Engineer: The surface this minibinder covers is mostly strands, with aromatic and aliphatic side chains, on an OmpR/PhoB-type domain-containing protein from Yersinia.

The target is: MYLVNTSEIEKNTYRTHDIYGFLVGDNILVNMQHGVVLRFTHYGVRQCRCDVGTVMFGETEIRLLTYLLLNADGKIANYNGVLMSVWEDNGLVSSYKRLSQVVQSLKGKLSQSGLPNDFIRTVRKQGYCIEGHVIIPLYYHVNSSIV

The 79-residue starting binder is: SLRERARAKAERIGAQFGLEDPLVVTPSADKSYELVLFRDKNGDIVLIELKVKPNGKLKPDRLILIKDGKSNVSKLKDN

Analyst: Every structure and binding effect here is a computed estimate, not a measurement. Each round mutates the parent sequence, the best binder so far.

Engineer: Would E to I at position 49 strengthen the binder's grip?

Analyst: No, the predicted grip is far weaker. On the binder's third strand, E49 hydrogen-bonds to target Y20 and H34. Isoleucine touches Y20 but cannot make those bonds, which may explain why the binder shifts and loses backbone pairing with target Y139 and H141.

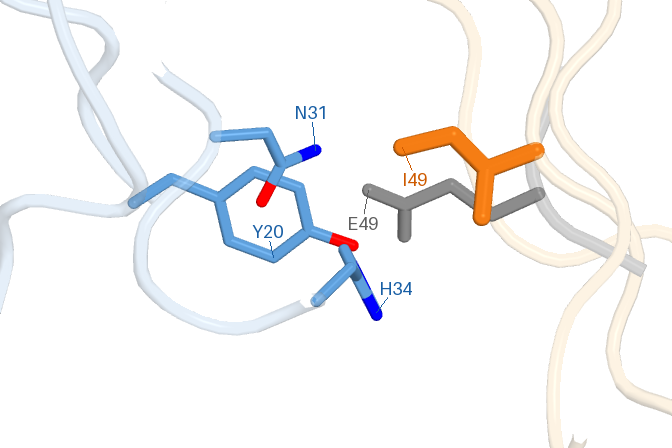
E to I at position 49, old side chain gray and new orange, with target Y20, N31 and H34 in blue. These views use one predicted model apiece and draw its polar contacts as dashes; the text follows the consensus of the predictions, so the two can differ.

Engineer: Does E to V at 49, with R to Y at 62 and I to R at 64, bind better or worse?

Analyst: Far worse, as predicted, with no reliable placement. Valine cannot keep E49's hydrogen bonds, and arginine puts a charge where I64 lies against target Y20. Either could contribute.

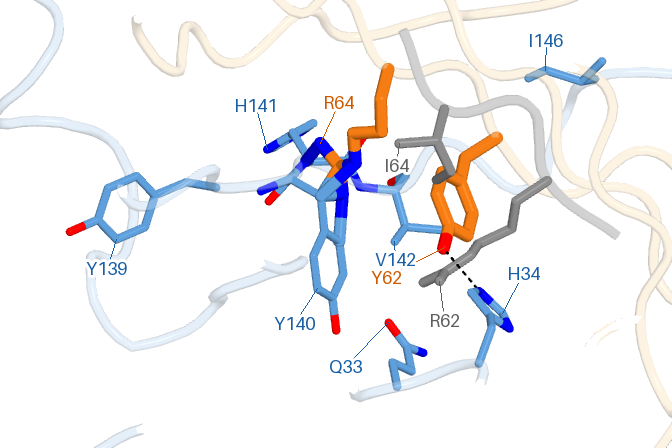
R to Y at 62 and I to R at 64, with target H34 and Y140.

Engineer: Is P to Y at position 22 worse than the parent sequence?

Analyst: Yes, predicted binding is far worse, and the pose is uncertain. This loop proline has no stable target contact, so contacts don't explain it; perhaps its rigidity shapes the loop.

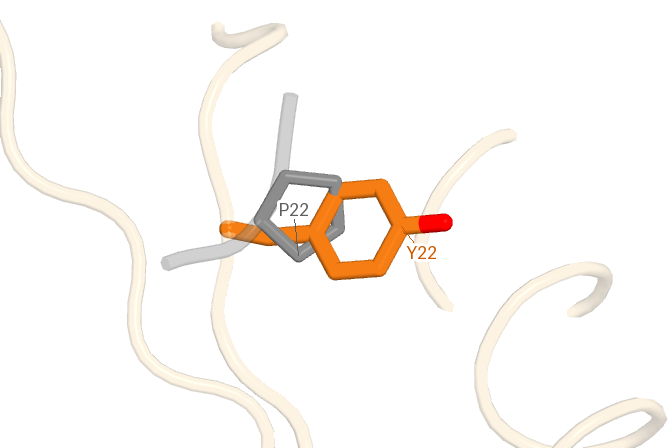
P to Y at 22, overlaid on the earlier pose.

Engineer: How would you classify E to Y at 49, K to R at 70 and V to F at 73?

Analyst: Strongly detrimental to predicted affinity, with no dependable pose. Larger rings may crowd the sites where E49 meets target Y20 and V73 meets target Y140.

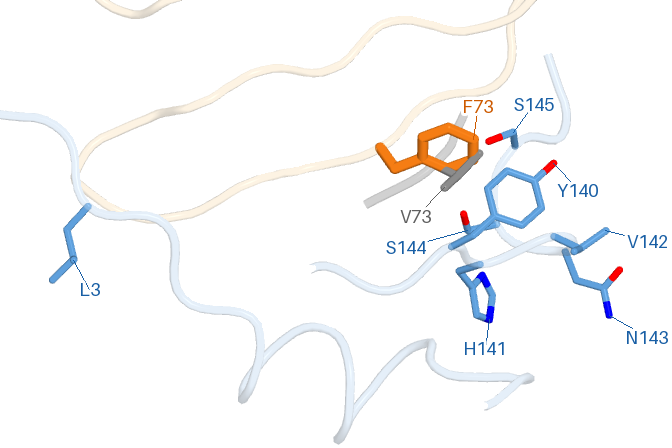
V to F at 73, with target Y140 and H141.

Engineer: Imagine S to D at 28, N to E at 72 and K to R at 75. How does affinity compare?

Analyst: It is predicted to be much lower. R75 gains a hydrogen bond to target Y140, but the binder shifts: residue 28 moves from target H34 to T54, residue 72 leaves target H141, and A29 loses its backbone bond to H34.

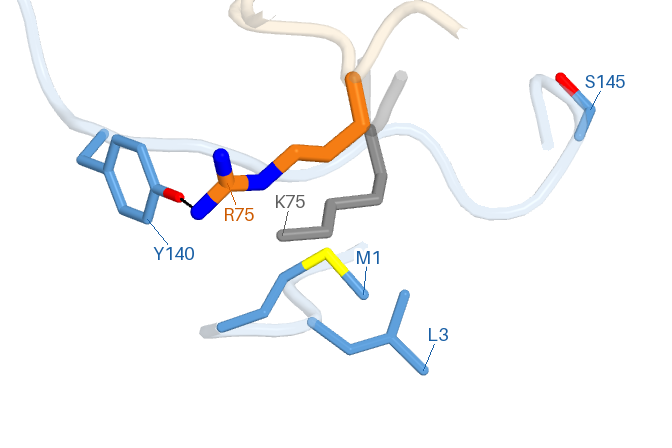
K to R at 75, with target L3 and Y140.

Engineer: Would L to K at 35, E to G at 49 and L to E at 76 tighten the grip?

Analyst: No, the modelled grip weakens greatly. Positions 35 and 49 both lose target H34, and the binder sits differently, with K35 forming a salt bridge to target E10.

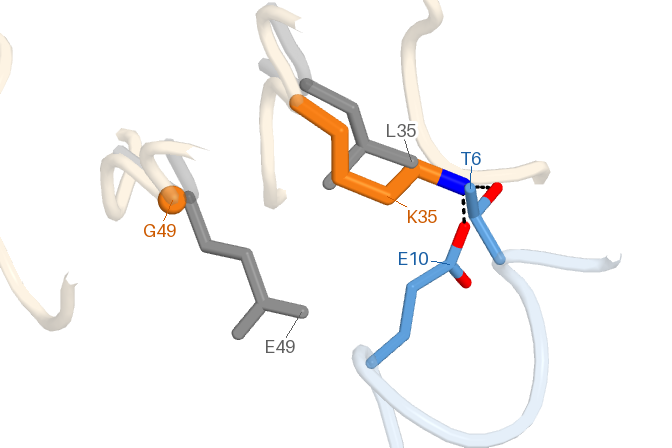
L to K at 35 and E to G at 49, with target T6 and E10.

Engineer: I'm considering ordering I to L at position 45. Better or worse?

Analyst: Better; predicted binding improves, and this becomes the parent sequence. Both side chains rest on target F40, while binder G69 gains a backbone bond to target Y139. Leucine's different branching may let the strands settle together.

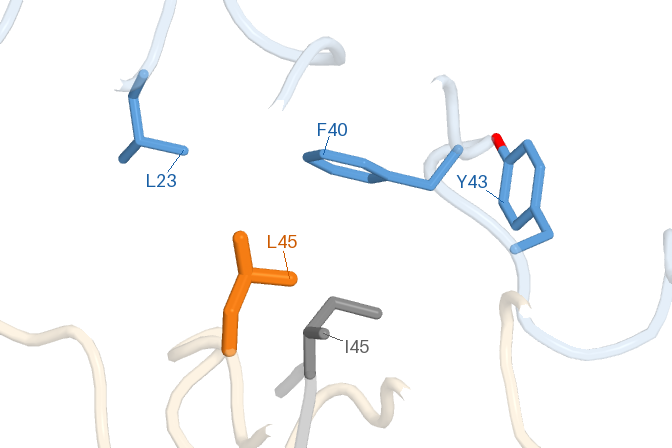
I to L at 45, with target L23, F40 and Y43.

Engineer: Is L to R at position 37 worse?

Analyst: Yes, far worse in the prediction. This second-strand residue still touches target F40, but the binder moves and G69's backbone bond disappears. A charge probably suits that hydrophobic patch poorly.

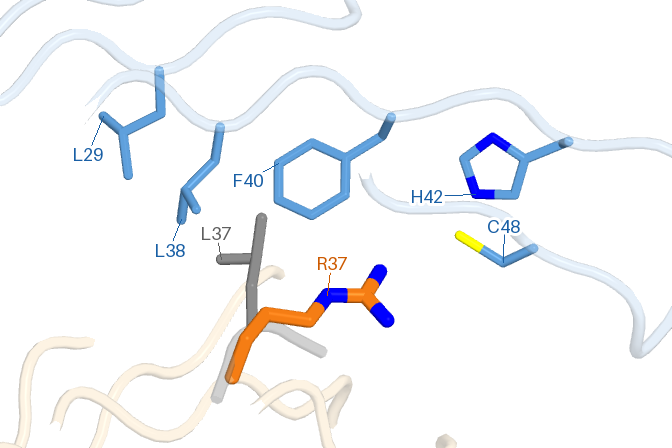
L to R at 37, with target L38 and F40.

Engineer: Are R to F at 39, L to V at 45 and I to L at 66 together enhancing, neutral or detrimental?

Analyst: Severely detrimental to computed affinity, leaving no trustworthy pose. Valine shortens the side chain facing target F40, and leucine reshapes the one against target L29 and L138, but no single cause is isolated.

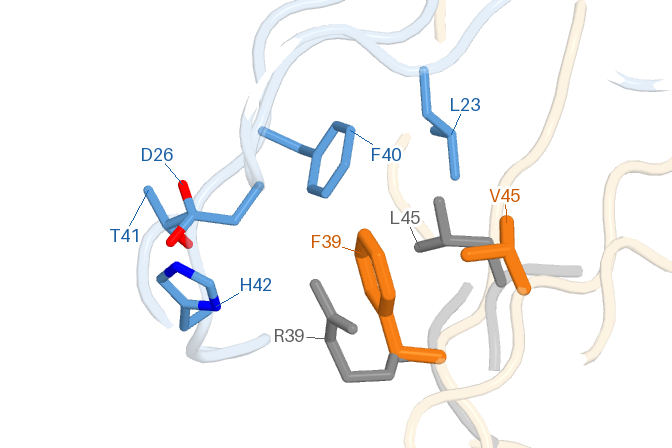
R to F at 39 and L to V at 45, overlaid near target F40 and H42.

Engineer: How would affinity compare with L to Y at 35, E to W at 49 and S to R at 74?

Analyst: Expected affinity is far lower, and the placement is unresolved. Binder L35 and E49 both meet target H34, where two bulky rings may not fit.

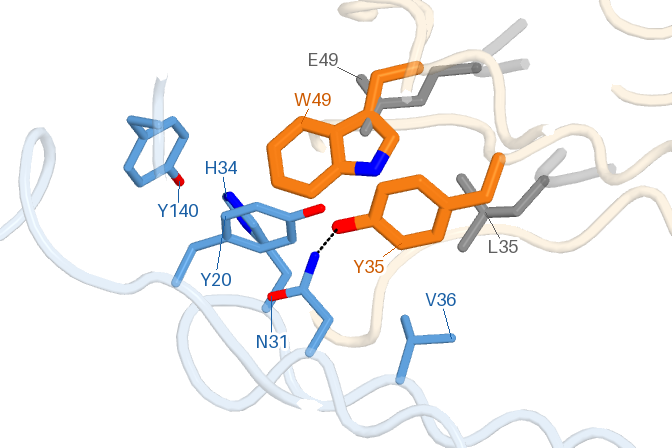
L to Y at 35 and E to W at 49, with target Y20 and H34.

Engineer: Would F to L at 17, V to L at 24 and V to D at 73 strengthen binding?

Analyst: No, predicted binding falls sharply. Helix residue 17 loses target I146, and residue 24 slides from target L38 and F40 to V52. Charged D73 only grazes target Y140 and lacks valine's backbone bonds to target H141 and N143.

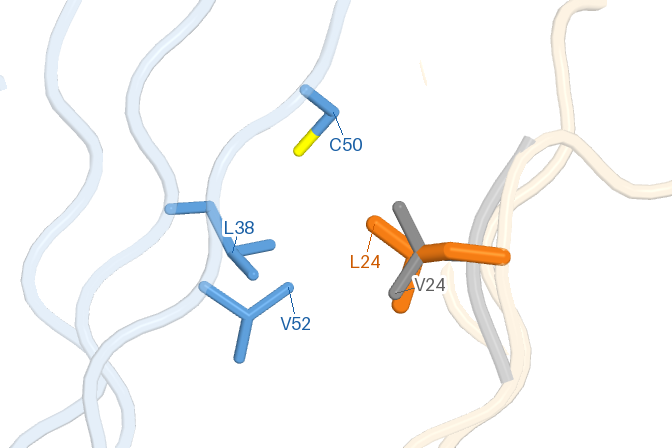
V to L at 24, with target L38, C50 and V52.

Engineer: Better or worse with L to I at 23, L to I at 45 and S to A at 71?

Analyst: Better in the prediction, so all three carry forward. I23 eases away from target F40, while the restored I45 stays against it. A71 keeps serine's backbone pairing and contact with target Y20. Its methyl may suit that ring, though the contacts don't clearly explain the gain.

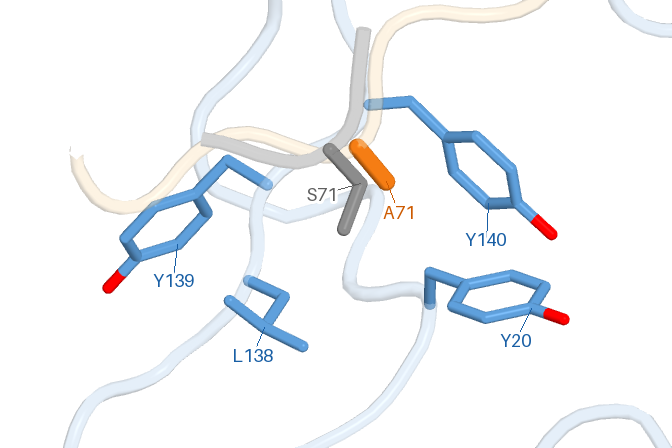
S to A at 71, with target Y20, L138 and Y140.

Engineer: Is A to Y at 29, with L to K at 35 and I to Y at 64, worse?

Analyst: Yes, computed binding is much worse, without a credible pose. Binder A29 fits against target H34, G35 and M56, where tyrosine may be too large. The other mutations add charge beside target H34 and bulk beside Y20.

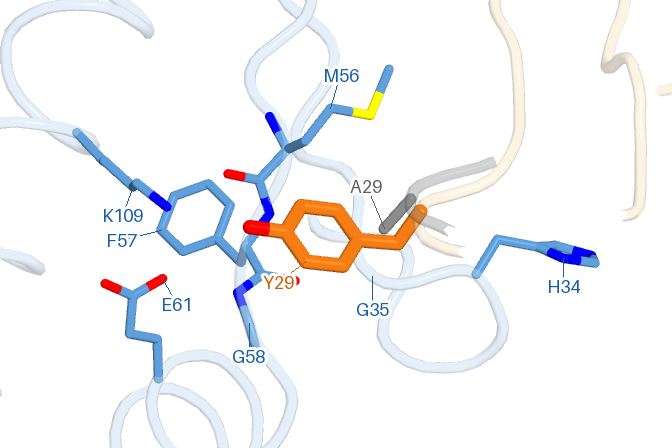
A to Y at 29, overlaid near target H34, G35 and M56.

Engineer: How would you classify K to Y at position 75?

Analyst: Neutral for predicted affinity, so it isn't kept. Lysine only brushes the target's tail; tyrosine adds a backbone bond to target V147, with no evident benefit.

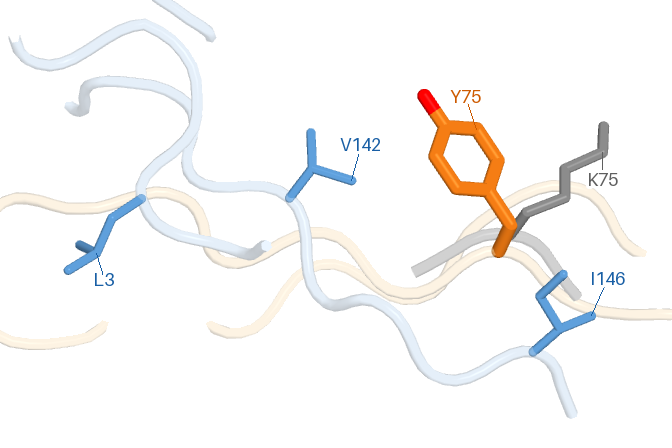
K to Y at 75, with target L3, V142 and I146.

Engineer: Picture V to D at 24, A to S at 71 and V to S at 73. How does affinity compare?

Analyst: Modelled affinity is lower. They still touch target V52, Y20 and Y140 respectively, but residue 71 loses its backbone-to-backbone bond with target Y139. Polar groups probably suit these greasy neighbours less well.

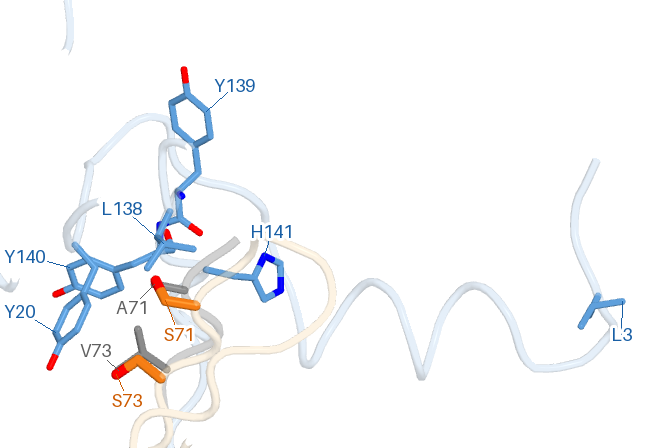
A to S at 71 and V to S at 73, with target Y20 and Y140.

Engineer: Would S to Y at 28, R to H at 62 and I to V at 64 improve the grip?

Analyst: No, the expected grip is much weaker. V64 retains target Y20, but residue 28 trades target H34 for M56, and binder A29 loses its backbone bond to H34, suggesting a displaced loop.

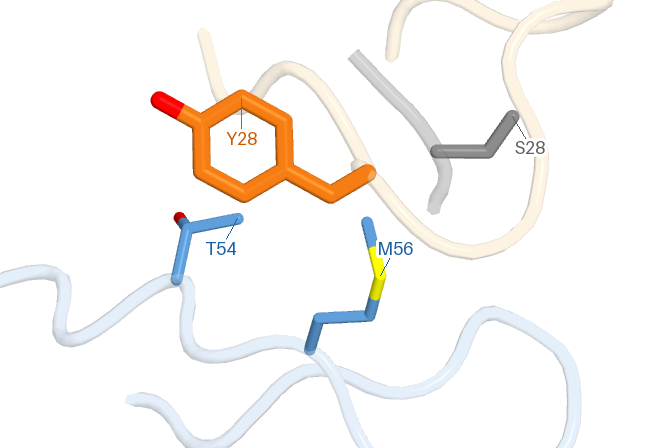
S to Y at 28, with target T54 and M56.

Engineer: Does E to I at 49, with I to V at 66 and K to N at 70, bind better or worse?

Analyst: Worse; predicted binding drops steeply. N70 adds a hydrogen bond to target H141, but I49 gives up those to target Y20 and H34, and the shorter V66 loses target L23 and L29.

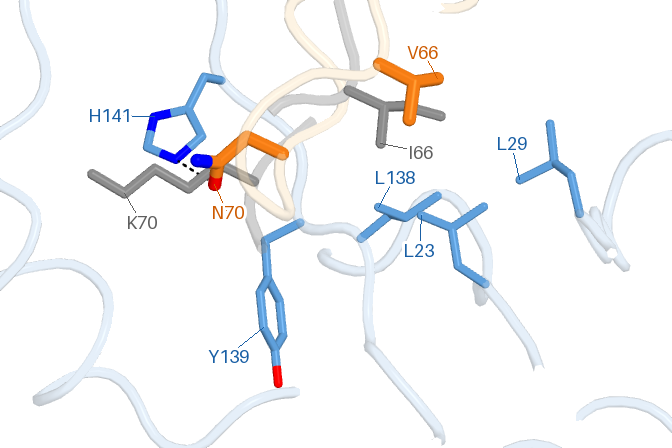
I to V at 66 and K to N at 70, with target L29, L138 and H141.

Engineer: Is I to Y at 45, with I to F at 64 and G to F at 69, worse?

Analyst: Yes, far worse as modelled, with no convincing placement. Rings replace the isoleucines against target F40 and Y20, and the loop glycine bonded to target Y139. Crowding or lost flexibility could be responsible.

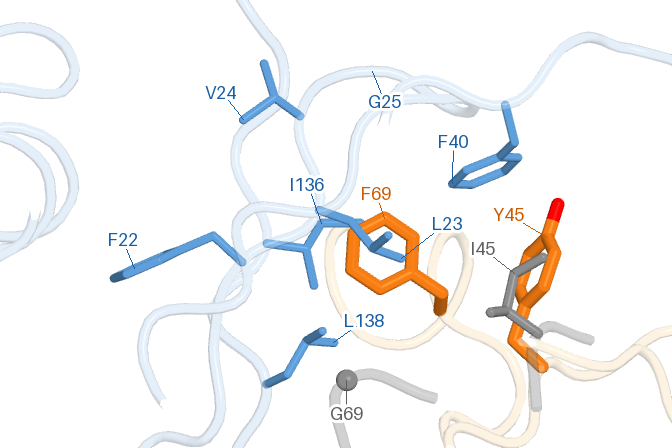
I to Y at 45 and G to F at 69, overlaid near target F40 and L138.

Engineer: Enhancing, neutral or detrimental: I to Y at 45, E to H at 49 and K to L at 70?

Analyst: Enhancing for predicted affinity, and all three are kept. In a shifted pose, Y45 retains target F40, reaches C48 and hydrogen-bonds to H42. H49 keeps a hydrogen bond to target Y20 and lies against both Y20 and H34, while L70 still touches target H141. Tyrosine evidently can fit at 45, though no mutation earns the credit alone.

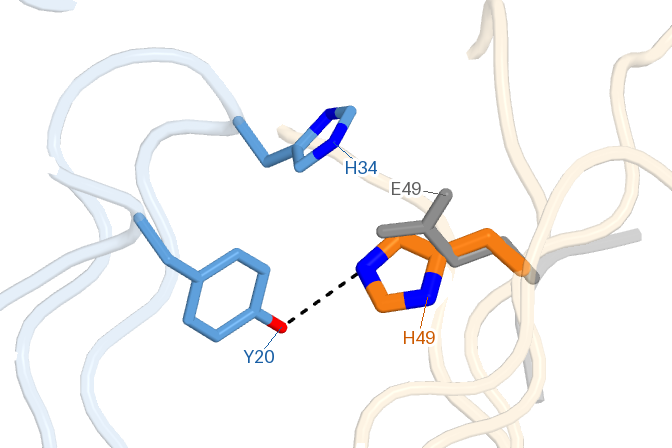
E to H at 49, with target Y20 and H34.

Engineer: Which design ranks best overall?

Analyst: That one, with far better predicted binding than the start. It carries I23, Y45, H49, L70 and A71: SLRERARAKAERIGAQFGLEDPIVVTPSADKSYELVLFRDKNGDYVLIHLKVKPNGKLKPDRLILIKDGLANVSKLKDN

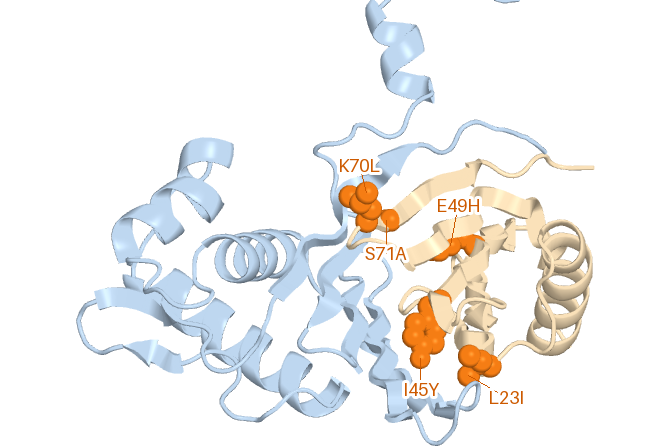
The final complex, target pale blue and binder pale orange, with side chains changed from the start as orange spheres.

Engineer: What does this target want from a binder?

Analyst: The predictions favor a strand paired with the backbone of target Y139, H141 and N143, with small, nonpolar A71 and V73 against target Y140. At binder position 49, they favor a moderately sized hydrogen-bonding partner for target Y20, histidine or glutamate. Target F40 suits leucine at binder position 37 and isoleucine, leucine or tyrosine at 45.

They also favor keeping the binder's compact S28 and A29 and its hydrophobic L35 beside target H34, and its I64 and I66 against target Y20 and L138, though that evidence comes from combined mutations. They disfavor tyrosine in place of binder P22, aliphatic side chains at 49, and charges in the hydrophobic contacts.